# Side-chain choices in a minibinder for a Streptomyces protein

The target is a DUF2171 domain-containing protein from Streptomyces.

Target sequence: MTHGEPTGPAAFAPERGSFAVDGRDGRVGRVMGHVGPSVQLRPPGGGTEWDCPLELLKVAQPADVLRARLSEVNWEGQLPR

Starting binder: SKRRKLKILVFEIIKILYPNLSEEKLKIFKKEMEKMSEEDIKEFAKYLIEEMRKKGKIKAAKIKEKMLKEIISQ

A model of the two together, with the target as the first chain:
Amino acid sequence: MTHGEPTGPAAFAPERGSFAVDGRDGRVGRVMGHVGPSVQLRPPGGGTEWDCPLELLKVAQPADVLRARLSEVNWEGQLPR
Amino acid sequence: SKRRKLKILVFEIIKILYPNLSEEKLKIFKKEMEKMSEEDIKEFAKYLIEEMRKKGKIKAAKIKEKMLKEIISQ
Repeated sequence: MTHGEPTGPAAFAPERGSFAVDGRDGRVGRVMGHVGPSVQLRPPGGGTEWDCPLELLKVAQPADVLRARLSEVNWEGQLPR
Repeated sequence: SKRRKLKILVFEIIKILYPNLSEEKLKIFKKEMEKMSEEDIKEFAKYLIEEMRKKGKIKAAKIKEKMLKEIISQ
């Protein structure tokens, strides 16, 4: 099995709730949805969502995913109850 | 094995940093870690030790860093 190859007929098309990497700058974000030809990403440490063209998205490696999940836990722990 | 010792170390640090992490989230972390090479786990342990320092857990970070170095040297 190759990394980044989806089980469906399309190329890499990350599902909502998964993590992906913006190939332009290496930012890791959680996929919030598709916005036209782009995917909206949420930064795991907080901040403004951003759009990344689908063709520039890269598969998040397991280490990227773990770091991002921990960043989300850290961010959530800082929020008021 | 070195990989196994590294995984144990990582989960020890995770429990220190996130003592209230749910068992469900721990299971997800374990699944993702099984996909990682020994080198990736080593680098992740270094990342977590730095997170300990950022949260002011300096003594614990020194202990875990020593353990990491001992594992690597084997």

All structures and outcomes here are computed rather than measured, and real binding may differ.

## Step 1

The starting binder is our parent sequence. Its Y18 touches target L70, V73 and N74, hydrogen-bonding to the last, while its E32 meets target V65 and L66. What do Y18→R and E32→R do to binding?

Prediction: They impair it severely, so the parent sequence stays. No reliable bound arrangement emerges, leaving no contacts to inspect. Arginines plausibly suit this greasy, already arginine-bearing surface poorly.

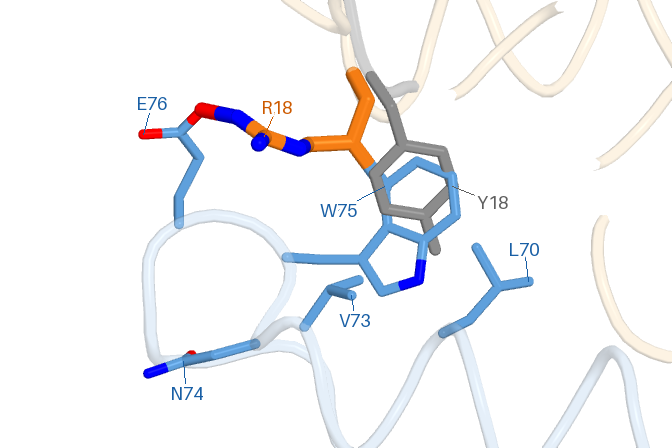
Y18→R near target L70, V73, N74, W75 and E76, with the old side chain gray, the new orange and target residues blue. Throughout, dashed lines are the polar contacts of just the one model drawn; a bond that most other predictions lack is treated as absent in the text.

## Step 2

Binder F29 lies against target L66, R69 and L70, binder Y47 meets target R67, and binder L48 grazes target L70. Do F29→L, Y47→V and L48→V improve binding?

Prediction: No, a regression, and we discard them. The binder's placement becomes uncertain; smaller side chains may leave the interface underfilled.

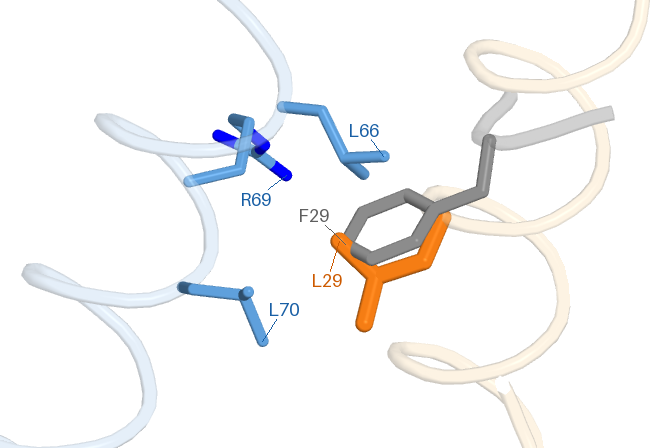
F29→L beside target L66, R69 and L70.

## Step 3

Binder Y18, F29 and E32 line the target helix from V65 to N74. Suppose we swap in Y18→I, F29→Y and E32→Q: is that an upgrade?

Prediction: No, more of a wash, and the parent sequence stands. Binder Y29 and Q32 retain their predecessors' contacts, while I18 keeps only target V73. The binder shifts, bringing its I14 onto target L70 and its K25 onto target V73, which may compensate.

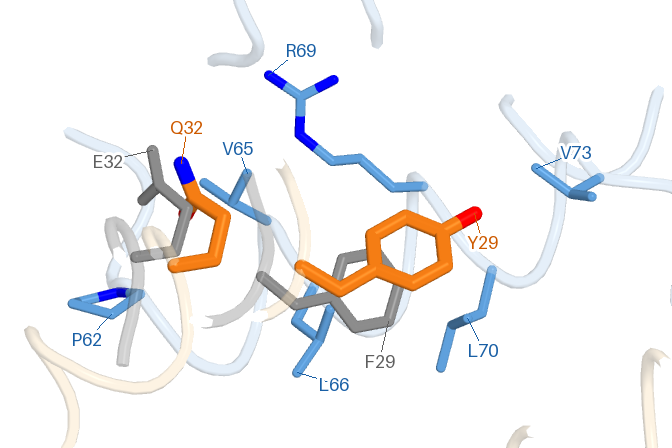
F29→Y and E32→Q near target V65, L66, R69 and L70.

## Step 4

Binder E32, in helix 2, rests on target V65 and L66; binder F44, in helix 3, covers target L66, R67 and L70. Are E32→L and F44→M favourable or unfavourable?

Prediction: Strongly favourable, and this becomes the parent sequence. Binder L32 adds target P62 to its contacts, although M44 gives up target L70 and binder Y18 loses its hydrogen bond. Replacing a charge with leucine on a nonpolar patch probably helps, but the two substitutions cannot be credited separately.

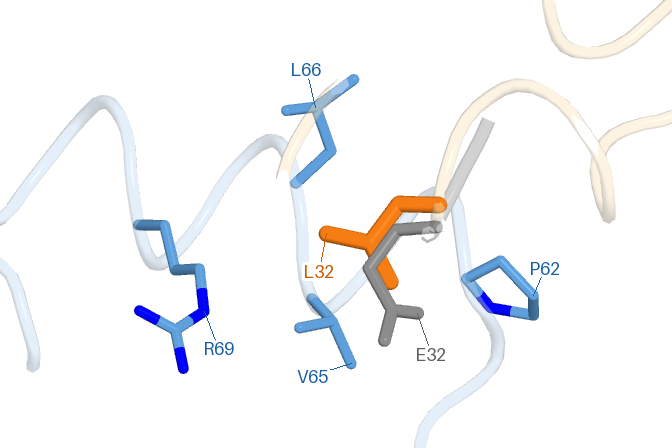
E32→L beside target P62, V65, L66 and R69.

## Step 5

Binder Y18 touches target L70, V73 and N74. Binder L32 and K35 share target P62, with the leucine also on V65 and L66. Would Y18→N, L32→W and K35→Y be a gain or a loss?

Prediction: A large loss, so none is kept. The binder finds no dependable placement. Tryptophan may crowd its patch, and asparagine offers little nonpolar surface.

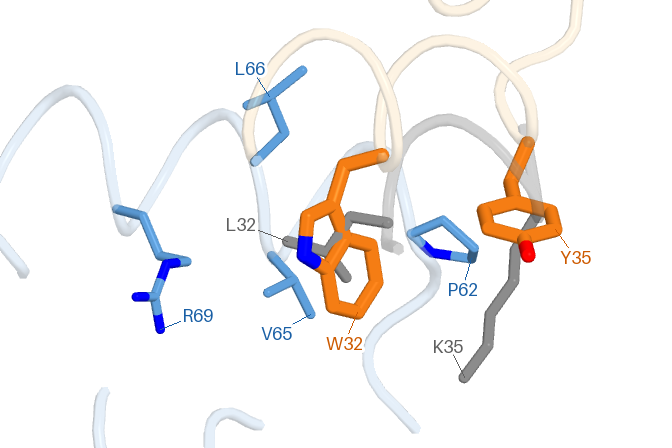
L32→W and K35→Y near target P62, V65, L66 and R69.

## Step 6

Binder K35 leans on target P62, and binder K55 hydrogen-bonds to target N74. With K35→F and K55→E, does the variant bind more tightly or more loosely than the parent sequence?

Prediction: More loosely, and we drop it. Binder F35 still meets target P62, E55 forms a salt bridge with target R81, and binder M44 reaches target A63. These additions perhaps fail to repay the lost hydrogen bond.

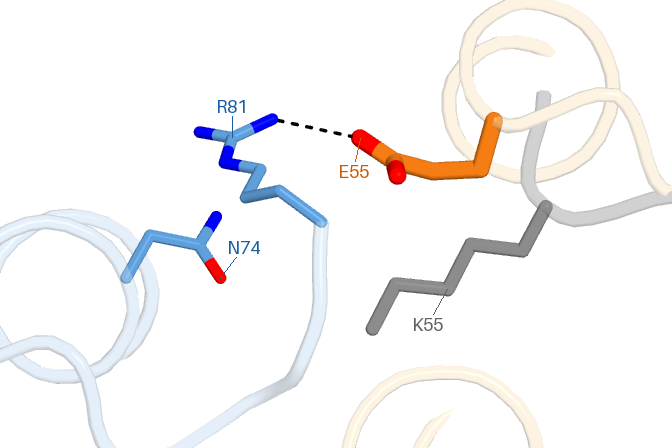
K55→E with target N74 and R81.

## Step 7

Binder L21, in a loop, touches target V73; binder M44 lies on target L66 and R67. What do L21→F and M44→L do to binding?

Prediction: They impair it greatly and are discarded. Binder F21 adds target L70, and binder Y18 regains its hydrogen bond. However, the binder's L44 loses target R67, its M36 leaves target L66, and its K25 no longer pairs with target E76. The altered shapes may disturb neighbouring packing.

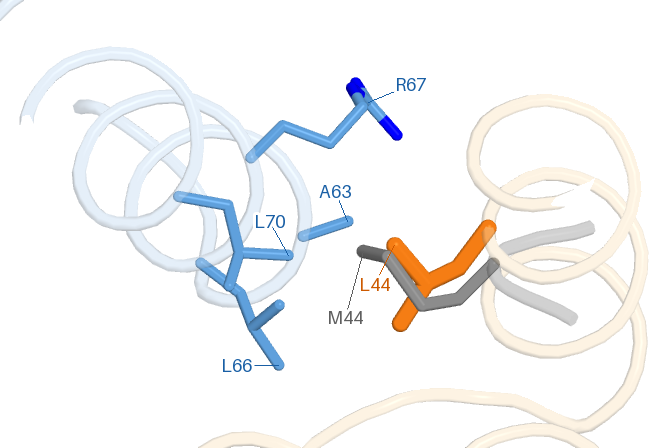
M44→L among target A63, L66, R67 and L70.

## Step 8

Binder L32 covers target P62, V65 and L66, binder M33 also meets that L66, and binder D40 touches target A63. Are L32→I, M33→Y and D40→N an improvement?

Prediction: No, a steep regression, and none is retained. Binder N40 keeps its contact, but I32 loses target V65, and binder Y33 and M36 both miss target L66. Thinner coverage of this hydrophobic patch is a likely cause.

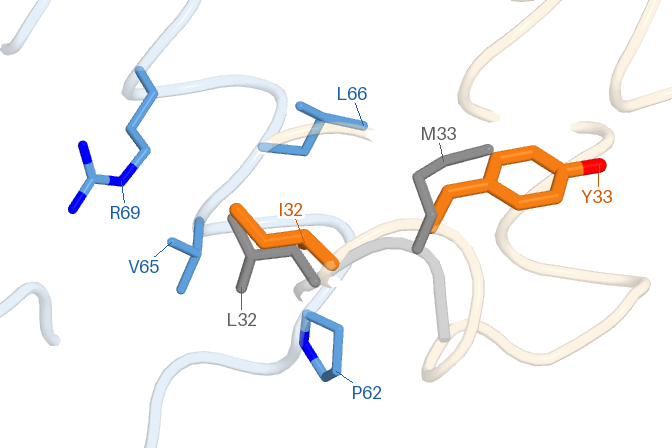
L32→I and M33→Y near target P62, V65, L66 and R69.

## Step 9

Binder Y18 reaches from its loop to target L70, V73 and N74; binder K31 has no lasting contact; binder M44 meets target L66 and R67. Suppose we introduce Y18→F, K31→S and M44→I: is that an upgrade?

Prediction: Yes, an upgrade, and all three enter the parent sequence. Binder F18 keeps target V73 and N74, binder I44 keeps methionine's partners, and S31 stays off the interface. Binder E51 gains a hydrogen bond to target N74, while binder Y47 leaves target R67. These exchanges do not clearly explain the gain.

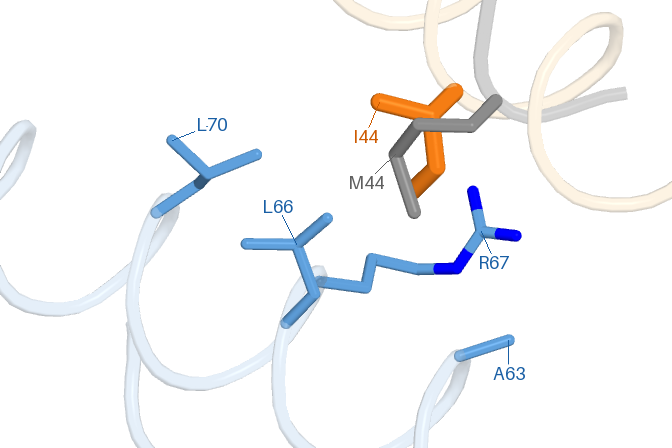
M44→I among target A63, L66, R67 and L70.

## Step 10

Binder K25 forms a salt bridge with target E76, binder I28 rests on target R69, and binder I44 touches target L66 and R67. Are K25→T, I28→E and I44→M favourable or unfavourable?

Prediction: Favourable, giving a new parent sequence. Binder E28 both lies against target R69 and forms a salt bridge with it, while T25 merely brushes it. Binder M44 keeps the same partners. The binder's F18 and Y47 recover target L70 and R67 respectively, and its E51 loses the hydrogen bond. The new charge pair may outweigh the old, though its effect is not isolated.

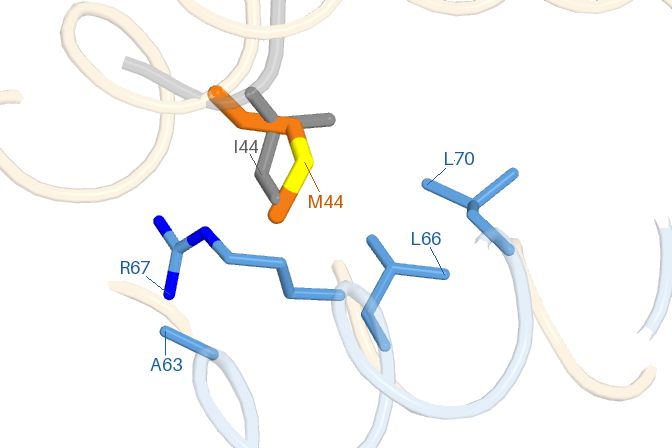
I44→M among target A63, L66, R67 and L70.

## Step 11

Binder E28 pairs with target R69, binder L32 covers target V65 and L66, and binder D40 meets target A63. Would E28→K, L32→I and D40→E be a gain or a loss?

Prediction: A loss, so we set them aside. Binder K28 only skims target R69, binder I32 trades target V65 for P62, and binder E40 holds its contact. The broken salt bridge probably contributes.

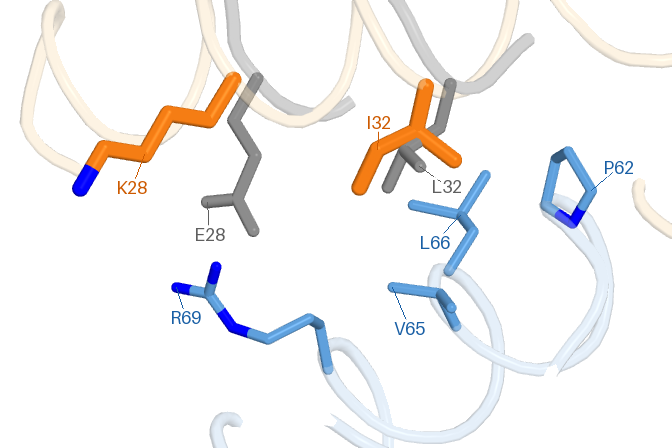
L32→I and E28→K near target P62, V65, L66 and R69.

## Step 12

Binder E28 holds target R69, binder L48 touches target L70, and binder K57, in a loop, has no regular partner. With E28→K, L48→A and K57→E, is binding tighter or looser?

Prediction: Much looser, and the parent sequence stays. None of the new residues contacts the target consistently. Removing both a salt bridge and a hydrophobic contact is the likely cost.

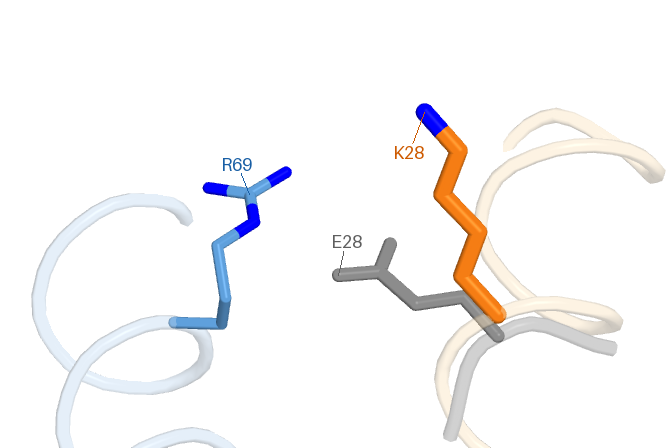
E28→K with target R69.

## Step 13

Binder F29 spans target L66, R69 and L70, and binder K55 hydrogen-bonds to target N74. What do F29→D and K55→D do to binding?

Prediction: They impair it sharply and are dropped. Binder D29 keeps target L66 and pairs with target R69, but binder E28 loses that arginine and D55 disengages. The salt bridge seems merely relocated, at the price of aromatic packing and a hydrogen bond.

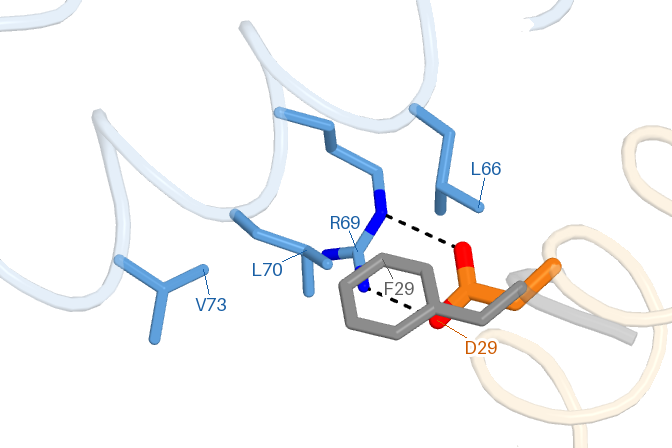
F29→D beside target L66, R69, L70 and V73.

## Step 14

In the binder's helix 3, D40 touches target A63, Y47 lies along target R67, and K54 has no persistent contact. Do D40→S, Y47→K and K54→R improve binding?

Prediction: No, a regression, and we keep none. Binder K47 puts positive charge near target R67, suggesting repulsion. Binder S40 hardly reaches its partner, and R54 stays free. Binder M44 gains target L70, but binder M33 and L48 lose their contacts.

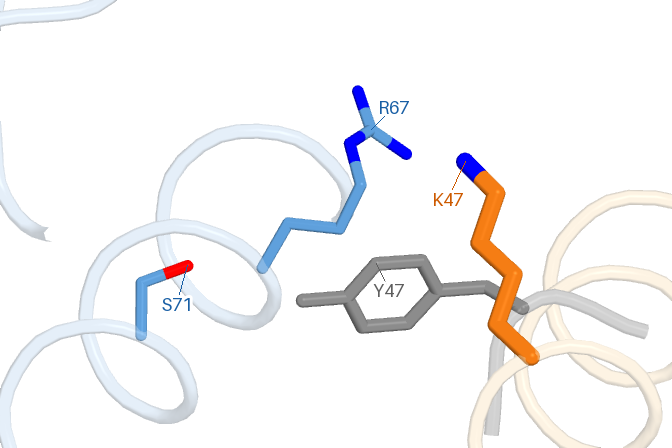
Y47→K near target R67 and S71.

## Step 15

Binder T25 grazes target R69, binder D40 meets target A63, and binder M44 covers target L66 and R67. Suppose we make T25→K, D40→E and M44→F: is that an upgrade?

Prediction: No, a major downgrade, leaving the parent sequence unchanged. Binder K25 meets target V73 and binder F44 adds target L70, yet binder E40, I14, L21 and M33 all lose contacts. The rigid ring may hinder close seating, though the other substitutions could share responsibility.

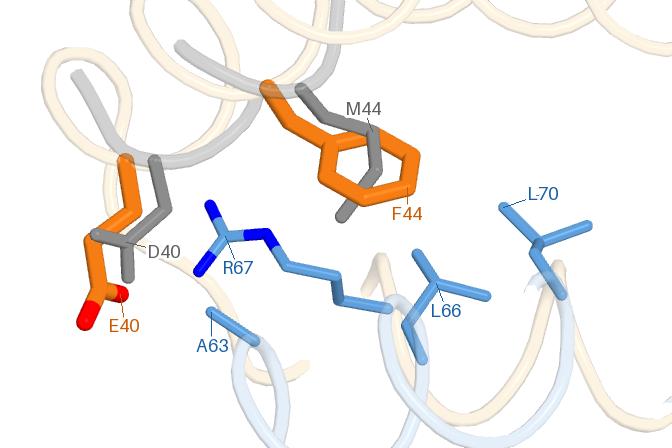
M44→F and D40→E among target A63, L66, R67 and L70.

## Step 16

Binder L32 sits on target V65 and L66, and binder K35 on target P62. Are L32→R and K35→F favourable or unfavourable?

Prediction: Strongly unfavourable, and both are discarded. The two positions keep their partners, but binder R32 approaches target R69, while binder M33 and L48 come away. Charge repulsion beside a nonpolar patch is a plausible reason.

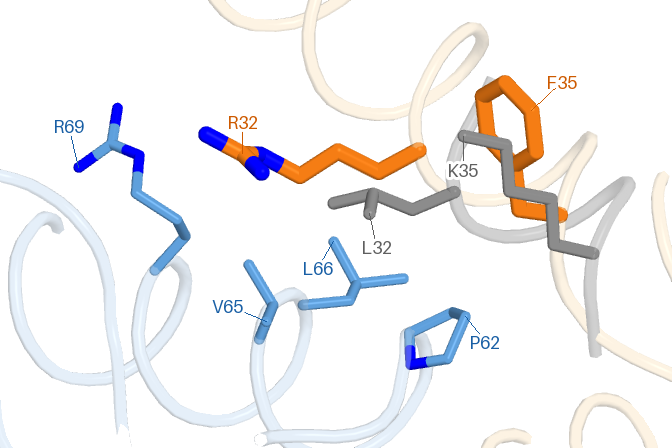
L32→R and K35→F near target P62, V65, L66 and R69.

## What does this target want?

The best predicted design comes from step 10 and ranks far above the start. It carries Y18→F, K25→T, I28→E, K31→S, E32→L and F44→M.

Final binder: SKRRKLKILVFEIIKILFPNLSEETLKEFKSLMEKMSEEDIKEMAKYLIEEMRKKGKIKAAKIKEKMLKEIISQ

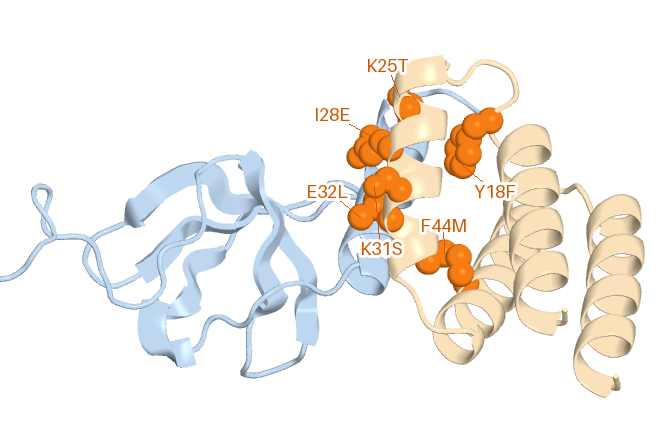
The final complex, with the target pale blue, the binder pale orange and side chains that differ from the start as orange spheres.

The predictions favour hydrophobic coverage of the target's helical face. Binder F29, L32, M33, M36 and M44 surround target L66, while binder I14, F18, L21 and L48 cover target L70 and V73 between them. The better designs have aromatic rings at binder positions 18 and 29, leucine at 32, and methionine or isoleucine at 44.

Around that core, they favour binder E28 opposite target R69, binder Y47 along target R67, and binder K55 hydrogen-bonding to target N74. They discourage positive charge at binder positions 18, 28, 32 and 47, acids at 29 and 55, smaller residues at 48, and isoleucine or tryptophan at 32. Because every step combines substitutions, each preference remains an inference.